User: What surface does this minibinder cover on Azr_1, a protein from Bacillota?

Target: MHYVAIVGSNSKTSLNRRLAAAIAKRYGTDDVTIDVLTLNDLPMYNVDDELTPAQVVIDFKQAVKAADGVIWVTPEYNHSIPGVLKNAIDWLSRVDKVMIGKPSMIMGTTPGFLGTIHAQLHLRDILFAMQSPVLMGNDVMVGGGHAKLDADNNITDAGTNDWLDTVMPNFKAFVAAHQ

Starting binder: SNLTPAEIKRLIKAQKRKIAALVKELFKKYGIDPEKDVRAILEDDDNKPDYLNNTLQRAVKDQISRADLERLVKLLVRLERLYAERDGEDDDAD

Here is the predicted structure of the unmutated complex.
Amino acid sequence: MHYVAIVGSNSKTSLNRRLAAAIAKRYGTDDVTIDVLTLNDLPMYNVDDELTPAQVVIDFKQAVKAADGVIWVTPEYNHSIPGVLKNAIDWLSRVDKVMIGKPSMIMGTTPGFLGTIHAQLHLRDILFAMQSPVLMGNDVMVGGGHAKLDADNNITDAGTNDWLDTVMPNFKAFVAAHQ
Amino acid sequence: SNLTPAEIKRLIKAQKRKIAALVKELFKKYGIDPEKDVRAILEDDDNKPDYLNNTLQRAVKDQISRADLERLVKLLVRLERLYAERDGEDDDAD
């Protein structure tokens, strides 16, 4: 089984990139591979280009298409998802609409206690419109993320690990049910 | 903001009472025992607000409605801003 983790940040020091790396490290097993995708090279979506997209767009859409499930790892800017993430979504939603029927789960982390909840609520609405089934009731909001990730991108918080150890098997079953 | 440390402390206390009241209302509506969360909100260390994240995570786990979750989140955002004002911090950038 293969997942992609889409990280909604272009920042090299992103806490959410570190969270995605930690997820891939902890839950990438013999029977589950997790590739972390970053969005740094995607051009701005333009409808004029959607039938002749740059190779980086083709490769990104193909990587998502080949995955059995998508883990959305989103920062929160202005109570919503970042512009770079919405841009990636716009590419995924056009022509070859790769998210239709593709299972999703959502997570995020902040230094504060909210754990990207507004971005996650907006992303639920976006994924619904894209016809991506979302694993509900298993969302992951990691507050205080700086204290919960070590320098090697291990999750050090027992409560966070316990919840993820519940959620990730649930996502695996959810993905299998939508194959 | 031009708020003094004492004014910020009073606003934090008042905001925590509003959140505790709403958590009590919502958790009872959905059959969740609010006692532990309400106690933590009112009594625990404002410098380590993991209890607020835990309450939020429980609300999502137990599938409190979108509308009710948004009511709770609005109050939590205000508290997060008051903590940032107290500490002289900007909003998180990621």

Advisor: It covers the target's Phe113 loop, the following helix and the strand around Met141, mainly through its third and fourth helices. Its tail reaches the target's Ser14 and Asn16. All structures and binding outcomes here are computed, not measured. Each trial mutates the template, meaning the best binder so far.

User: Suppose someone swaps in Glu80Asn. Is that an upgrade for binding?

Advisor: No, the prediction is more of a wash. In the binder's fourth helix, asparagine still rests against target Phe113 and Leu114 but loses glutamate's hydrogen bond to the Phe113 backbone. That bond seems dispensable.

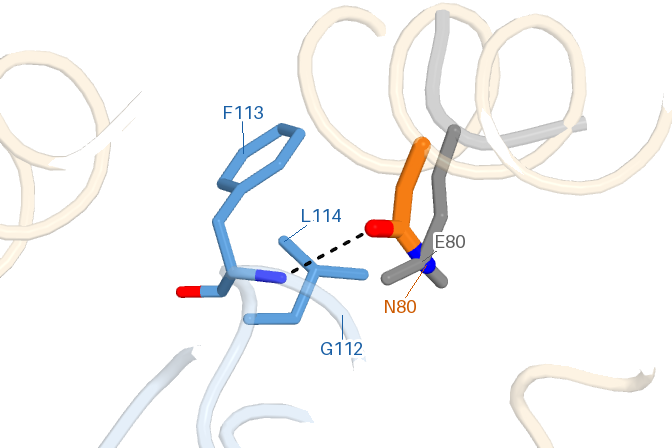
Glu80Asn beside target Phe113 and Leu114, with the old side chain gray, the new one orange and target residues blue. Each close-up shows one of several predicted models, with close polar atoms joined by dashes; only those that persist from model to model count as bonds in the text.

User: Does Glu80Gln undermine what the template already does well?

Advisor: No, it is predicted to keep pace. Glutamine preserves both the packing and the hydrogen bond, suggesting that the negative charge adds little. The template stays unchanged.

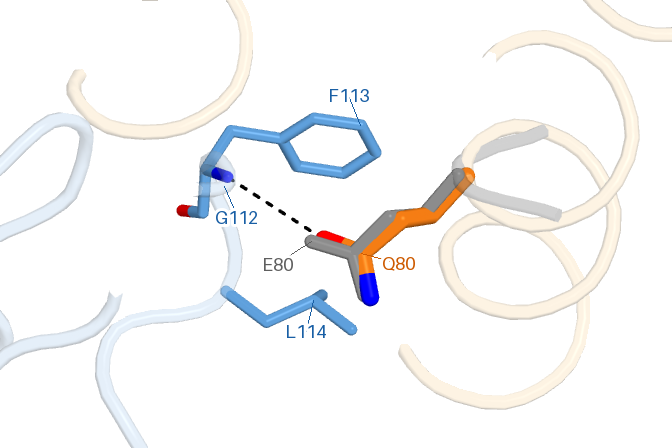
Glu80Gln beside target Gly112, Phe113 and Leu114.

User: True or false: Pro49Ile/Leu56Gly changes binding very little.

Advisor: False; predicted binding deteriorates sharply. In the template's third helix, Pro49 touches target Phe113, while Leu56 nestles against target Leu114, Ile117 and Met141. The variant cannot be placed reliably. Glycine may leave a cavity and loosen the helix, but the mutations' effects cannot be separated.

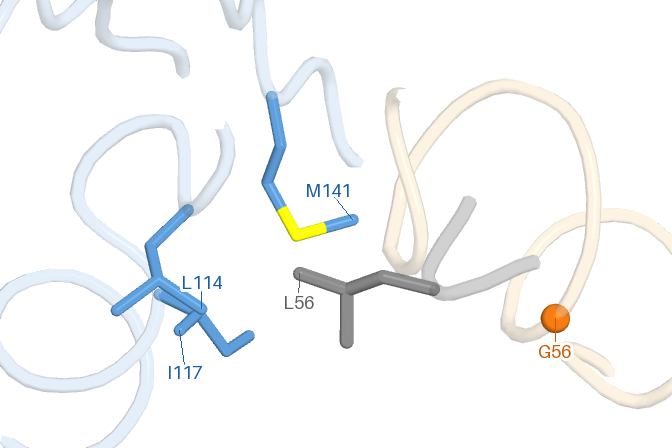
Leu56Gly laid onto the template's pose, with target Leu114, Ile117 and Met141.

User: Is Pro49Gln/Val60Tyr a neutral change for binding?

Advisor: No, it is modelled as detrimental. Gln49 still touches target Phe113. Tyr60 keeps valine's contacts with target Asp139 and Met141, adds packing, and hydrogen-bonds to Arg124 and Asp139. However, binder Gln57 and Gln63 lose packing, so the larger ring may displace its neighbours.

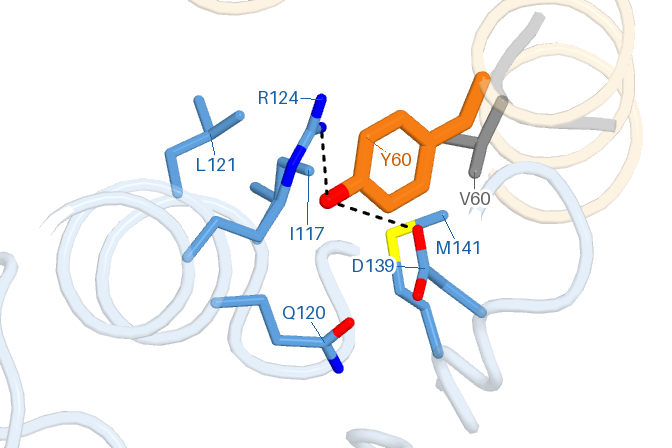
Val60Tyr among target Ile117, Leu121, Arg124, Asp139 and Met141.

User: Would swapping in Glu80Asn/Asp91Tyr be an upgrade?

Advisor: Yes, a predicted upgrade, and it becomes the template. In the binder's tail, Asp91 has no steady partner, whereas tyrosine lies against target Pro111 and Gly112, with a hydrogen bond between its backbone and Gly112's. Asn80 again gives up its hydrogen bond. Since Glu80Asn alone is neutral, the tyrosine probably supplies the gain.

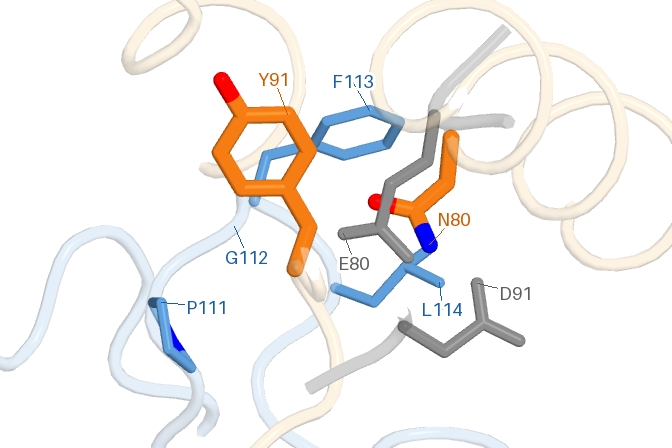
Glu80Asn/Asp91Tyr along target Pro111, Gly112, Phe113 and Leu114.

User: Does Asp92Ser undermine the new template?

Advisor: No, its computed binding keeps pace. Binder Asp92 sits near the like charge of target Glu76. Serine removes that pairing but only grazes the surface, so relieving the repulsion seems insufficient. The template keeps Asp92.

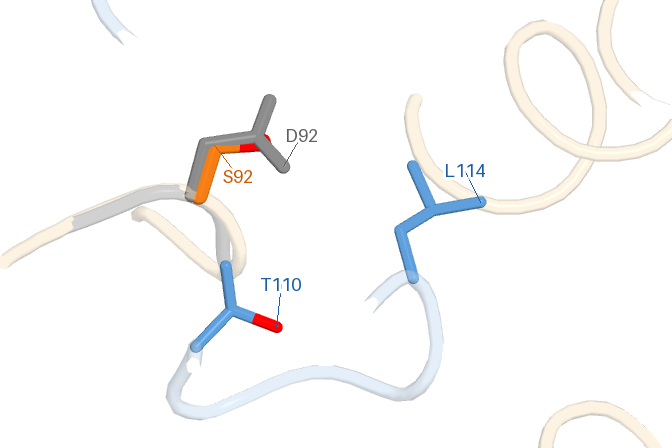
Asp92Ser near target Thr110 and Leu114.

User: True or false: Asn80Leu makes little difference to binding.

Advisor: False; modelled binding deteriorates greatly. Leucine still meets target Phe113 and Leu114, but binder Tyr83 loses its contact with target Phe113, as Tyr91 does with Pro111 and Gln57 with Met141. With glutamate, glutamine and asparagine all tolerated, this position appears to prefer a polar side chain.

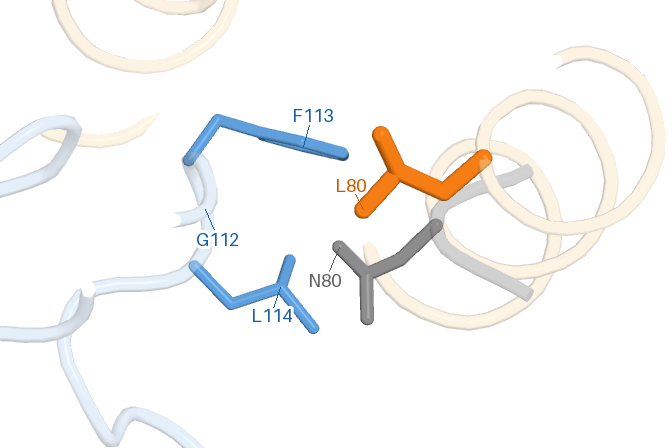
Asn80Leu beside target Gly112, Phe113 and Leu114.

User: Is Val77Thr/Asp92Tyr neutral as far as binding goes?

Advisor: No, it is predicted to be beneficial, and both mutations join the template. In the fourth helix, Val77 hardly reaches the target, while threonine's hydroxyl allows a hydrogen bond to target His118. Tyr92 replaces a like-charge pairing with packing against target Glu76 and Leu114. Either or both could explain the gain.

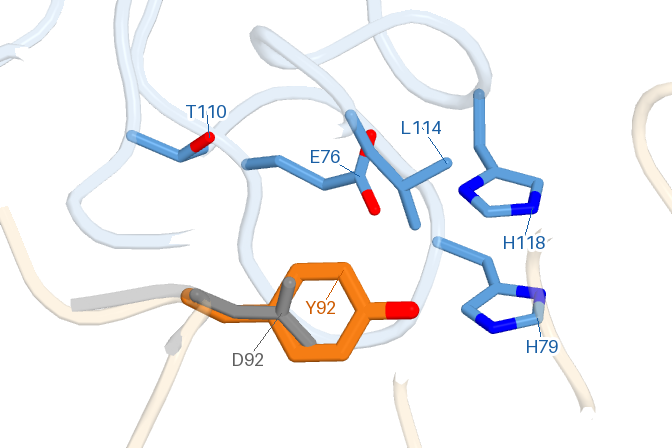
Asp92Tyr among target Glu76, His79, Leu114 and His118.

User: Suppose Asn53Ser/Gln57Asn goes in. Is that an upgrade?

Advisor: No, a predicted downgrade. From the third helix, Asn53 hydrogen-bonds to the target backbone at Phe113 and Met141, and Gln57 at Asp139 and Met141. Of these bonds, the variant keeps only the one from position 57 to Met141, and it also loses packing there against target Trp163. The shorter side chains probably lack the reach.

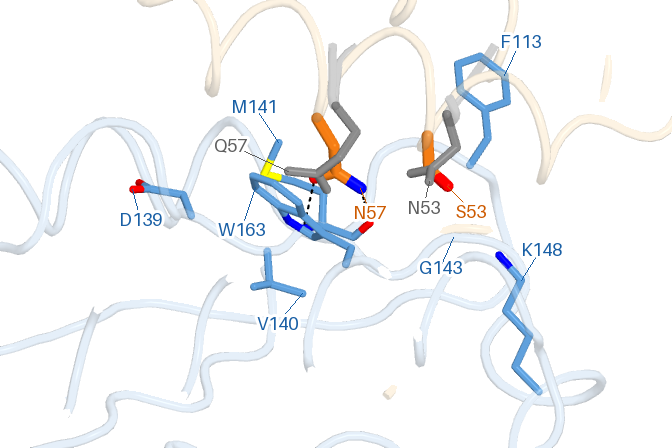
Asn53Ser/Gln57Asn with target Phe113, Asp139, Met141 and Trp163.

User: Does Lys61Ile/Tyr91Val undermine the template's hold?

Advisor: Yes, it is expected to. Ile61 touches target Trp163, as lysine does. Val91 keeps the backbone bond to target Gly112 but misses Pro111, and binder Gln57 loses packing against target Met141. The missing ring may matter, though this trial does not isolate it.

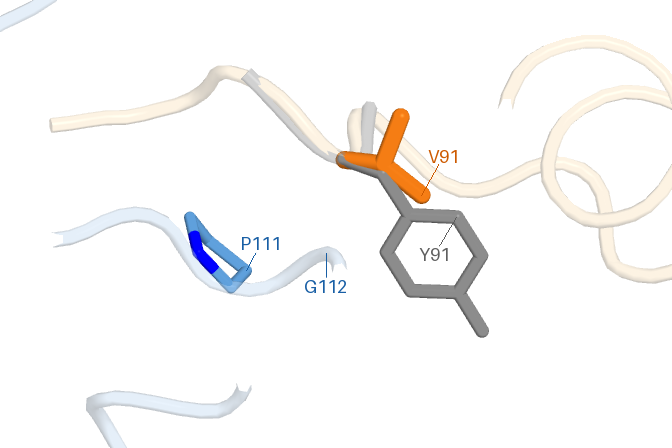
Tyr91Val beside target Pro111 and Gly112.

User: True or false: Arg66Ser leaves binding much as it is.

Advisor: False; computed binding deteriorates. In the fourth helix, Arg66 leans on target Leu121 and forms a salt bridge with Asp125. Short, uncharged serine does neither, and the bridge from binder Asp50 to target Lys148 also disappears. Those losses plausibly explain the decline.

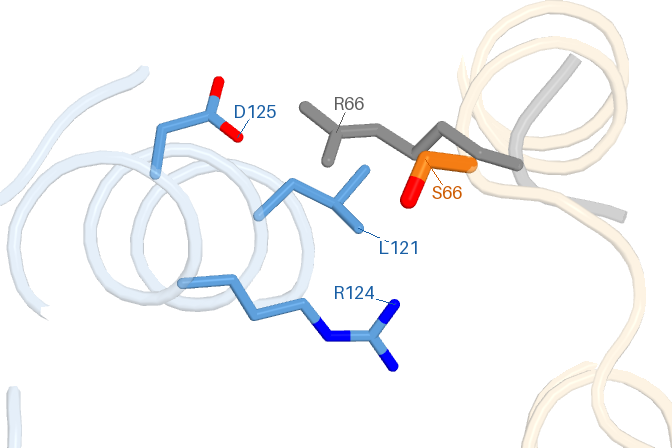
Arg66Ser near target Leu121, Arg124 and Asp125.

User: Is Asp44Gly a neutral change?

Advisor: No, the prediction is beneficial, and it enters the template. Neither residue at this binder loop position touches the target steadily, and binder Leu56 even loses contact with target Leu114. The contacts do not explain the gain.

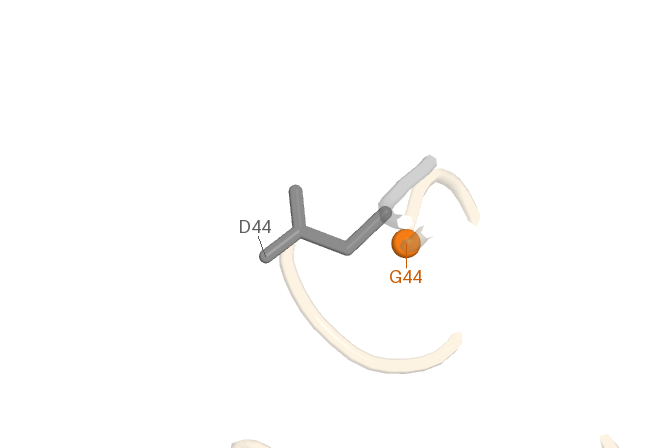
Asp44Gly, with no target residue close enough to draw.

User: If someone swaps in Leu52Lys/Leu76Ile, is that an upgrade?

Advisor: No, a large predicted downgrade. The two binder leucines meet target Phe113 from different helices, and the variant has no dependable bound arrangement. A charge beside the aromatic ring or altered branching in the helix could be responsible.

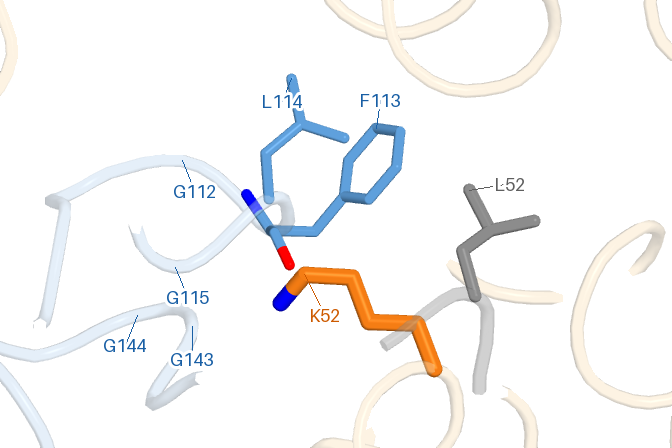
Leu52Lys laid onto the template's pose, near target Phe113, Leu114 and Gly143.

User: Does Arg66Gln/Tyr92Arg undermine what the template does well?

Advisor: Yes, it undermines modelled binding. Gln66 retains contact with target Leu121 but loses the salt bridge to Asp125. Arg92 gives up tyrosine's packing and merely brushes target Glu76 despite their opposite charges. Binder Asp94 also loses hydrogen bonds to target Asn16. Either mutation may contribute.

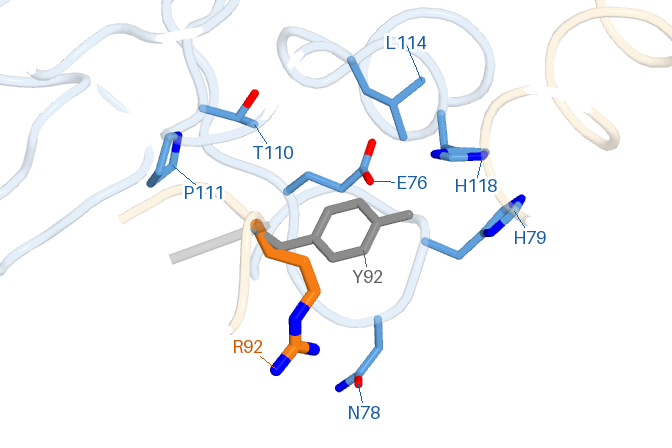
Tyr92Arg near target Glu76, Asn78, Pro111 and Leu114.

User: True or false: Asn53Phe changes binding very little.

Advisor: False; predicted binding falls steeply. Phenylalanine contacts target Ile117 and Met141 but cannot replace asparagine's hydrogen bonds to the target backbone. Binder Leu52 also loses target Phe113, and binder Leu56 loses target Ile117, suggesting that the bulky ring shifts the helix.

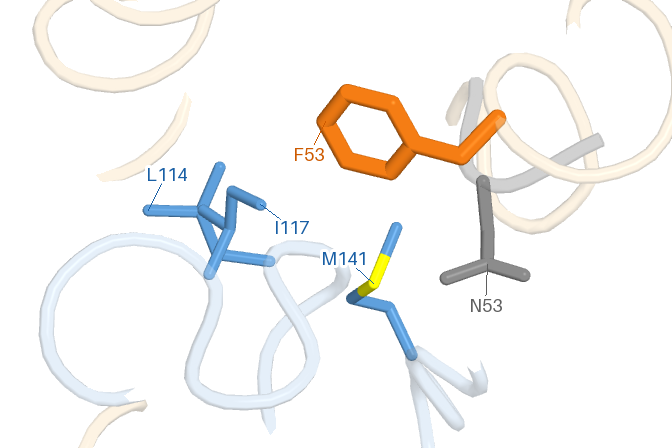
Asn53Phe with target Leu114, Ile117 and Met141, the old binder laid onto the new pose.

User: Is Asp94Asn neutral for binding?

Advisor: No, it is computed to be detrimental. The binder's terminal aspartate hydrogen-bonds to target Ser9, Ser14 and Asn16, and to the backbone of Leu15 and Asn16. Asparagine bonds there only through its own backbone. This cluster of hydrogen-bond donors probably prefers a carboxylate side chain.

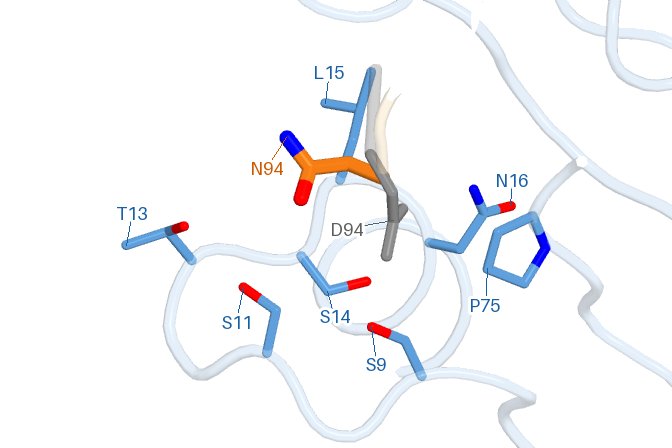
Asp94Asn among target Ser9, Ser14, Leu15 and Asn16.

User: Which design comes out best overall?

Advisor: The one carrying Asp44Gly/Val77Thr/Glu80Asn/Asp91Tyr/Asp92Tyr. Its predicted binding is far better than the starting binder's, and its interface is modelled with confidence.

Final binder: SNLTPAEIKRLIKAQKRKIAALVKELFKKYGIDPEKDVRAILEGDDNKPDYLNNTLQRAVKDQISRADLERLVKLLTRLNRLYAERDGEDYYAD

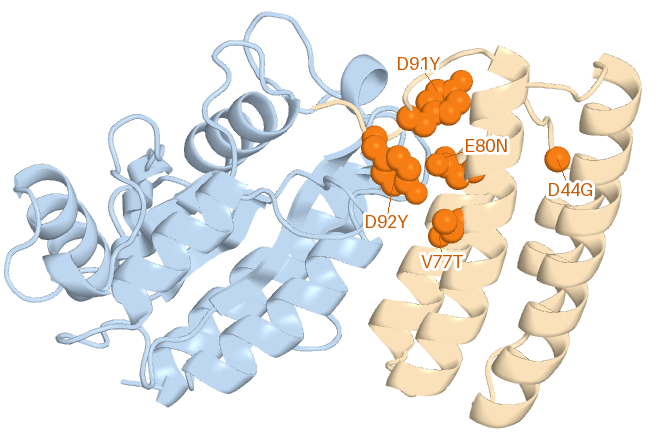
The final complex, with the target pale blue, the binder pale orange and side chains that differ from the start as orange spheres.

User: What does this target want from a binder?

Advisor: The predictions favor hydrophobic packing around target Phe113, Ile117 and Met141, supplied by binder Leu52, Leu56 and Leu76. Alongside it, they favor amides at binder positions 53 and 57 long enough to reach the target backbone, arginine at 66 facing target Asp125, a polar residue at 80 and aspartate at 94. Tyrosine at 91 and glycine at 44 appear helpful, as do threonine at 77 and tyrosine at 92 taken together.

They argue against phenylalanine at 53, leucine at 80 and removing the charge at 66 or 94. On the less direct evidence of paired mutations, they also discourage glycine at 56, a bulky ring at 60 and lysine at 52 beside the target's Phe113.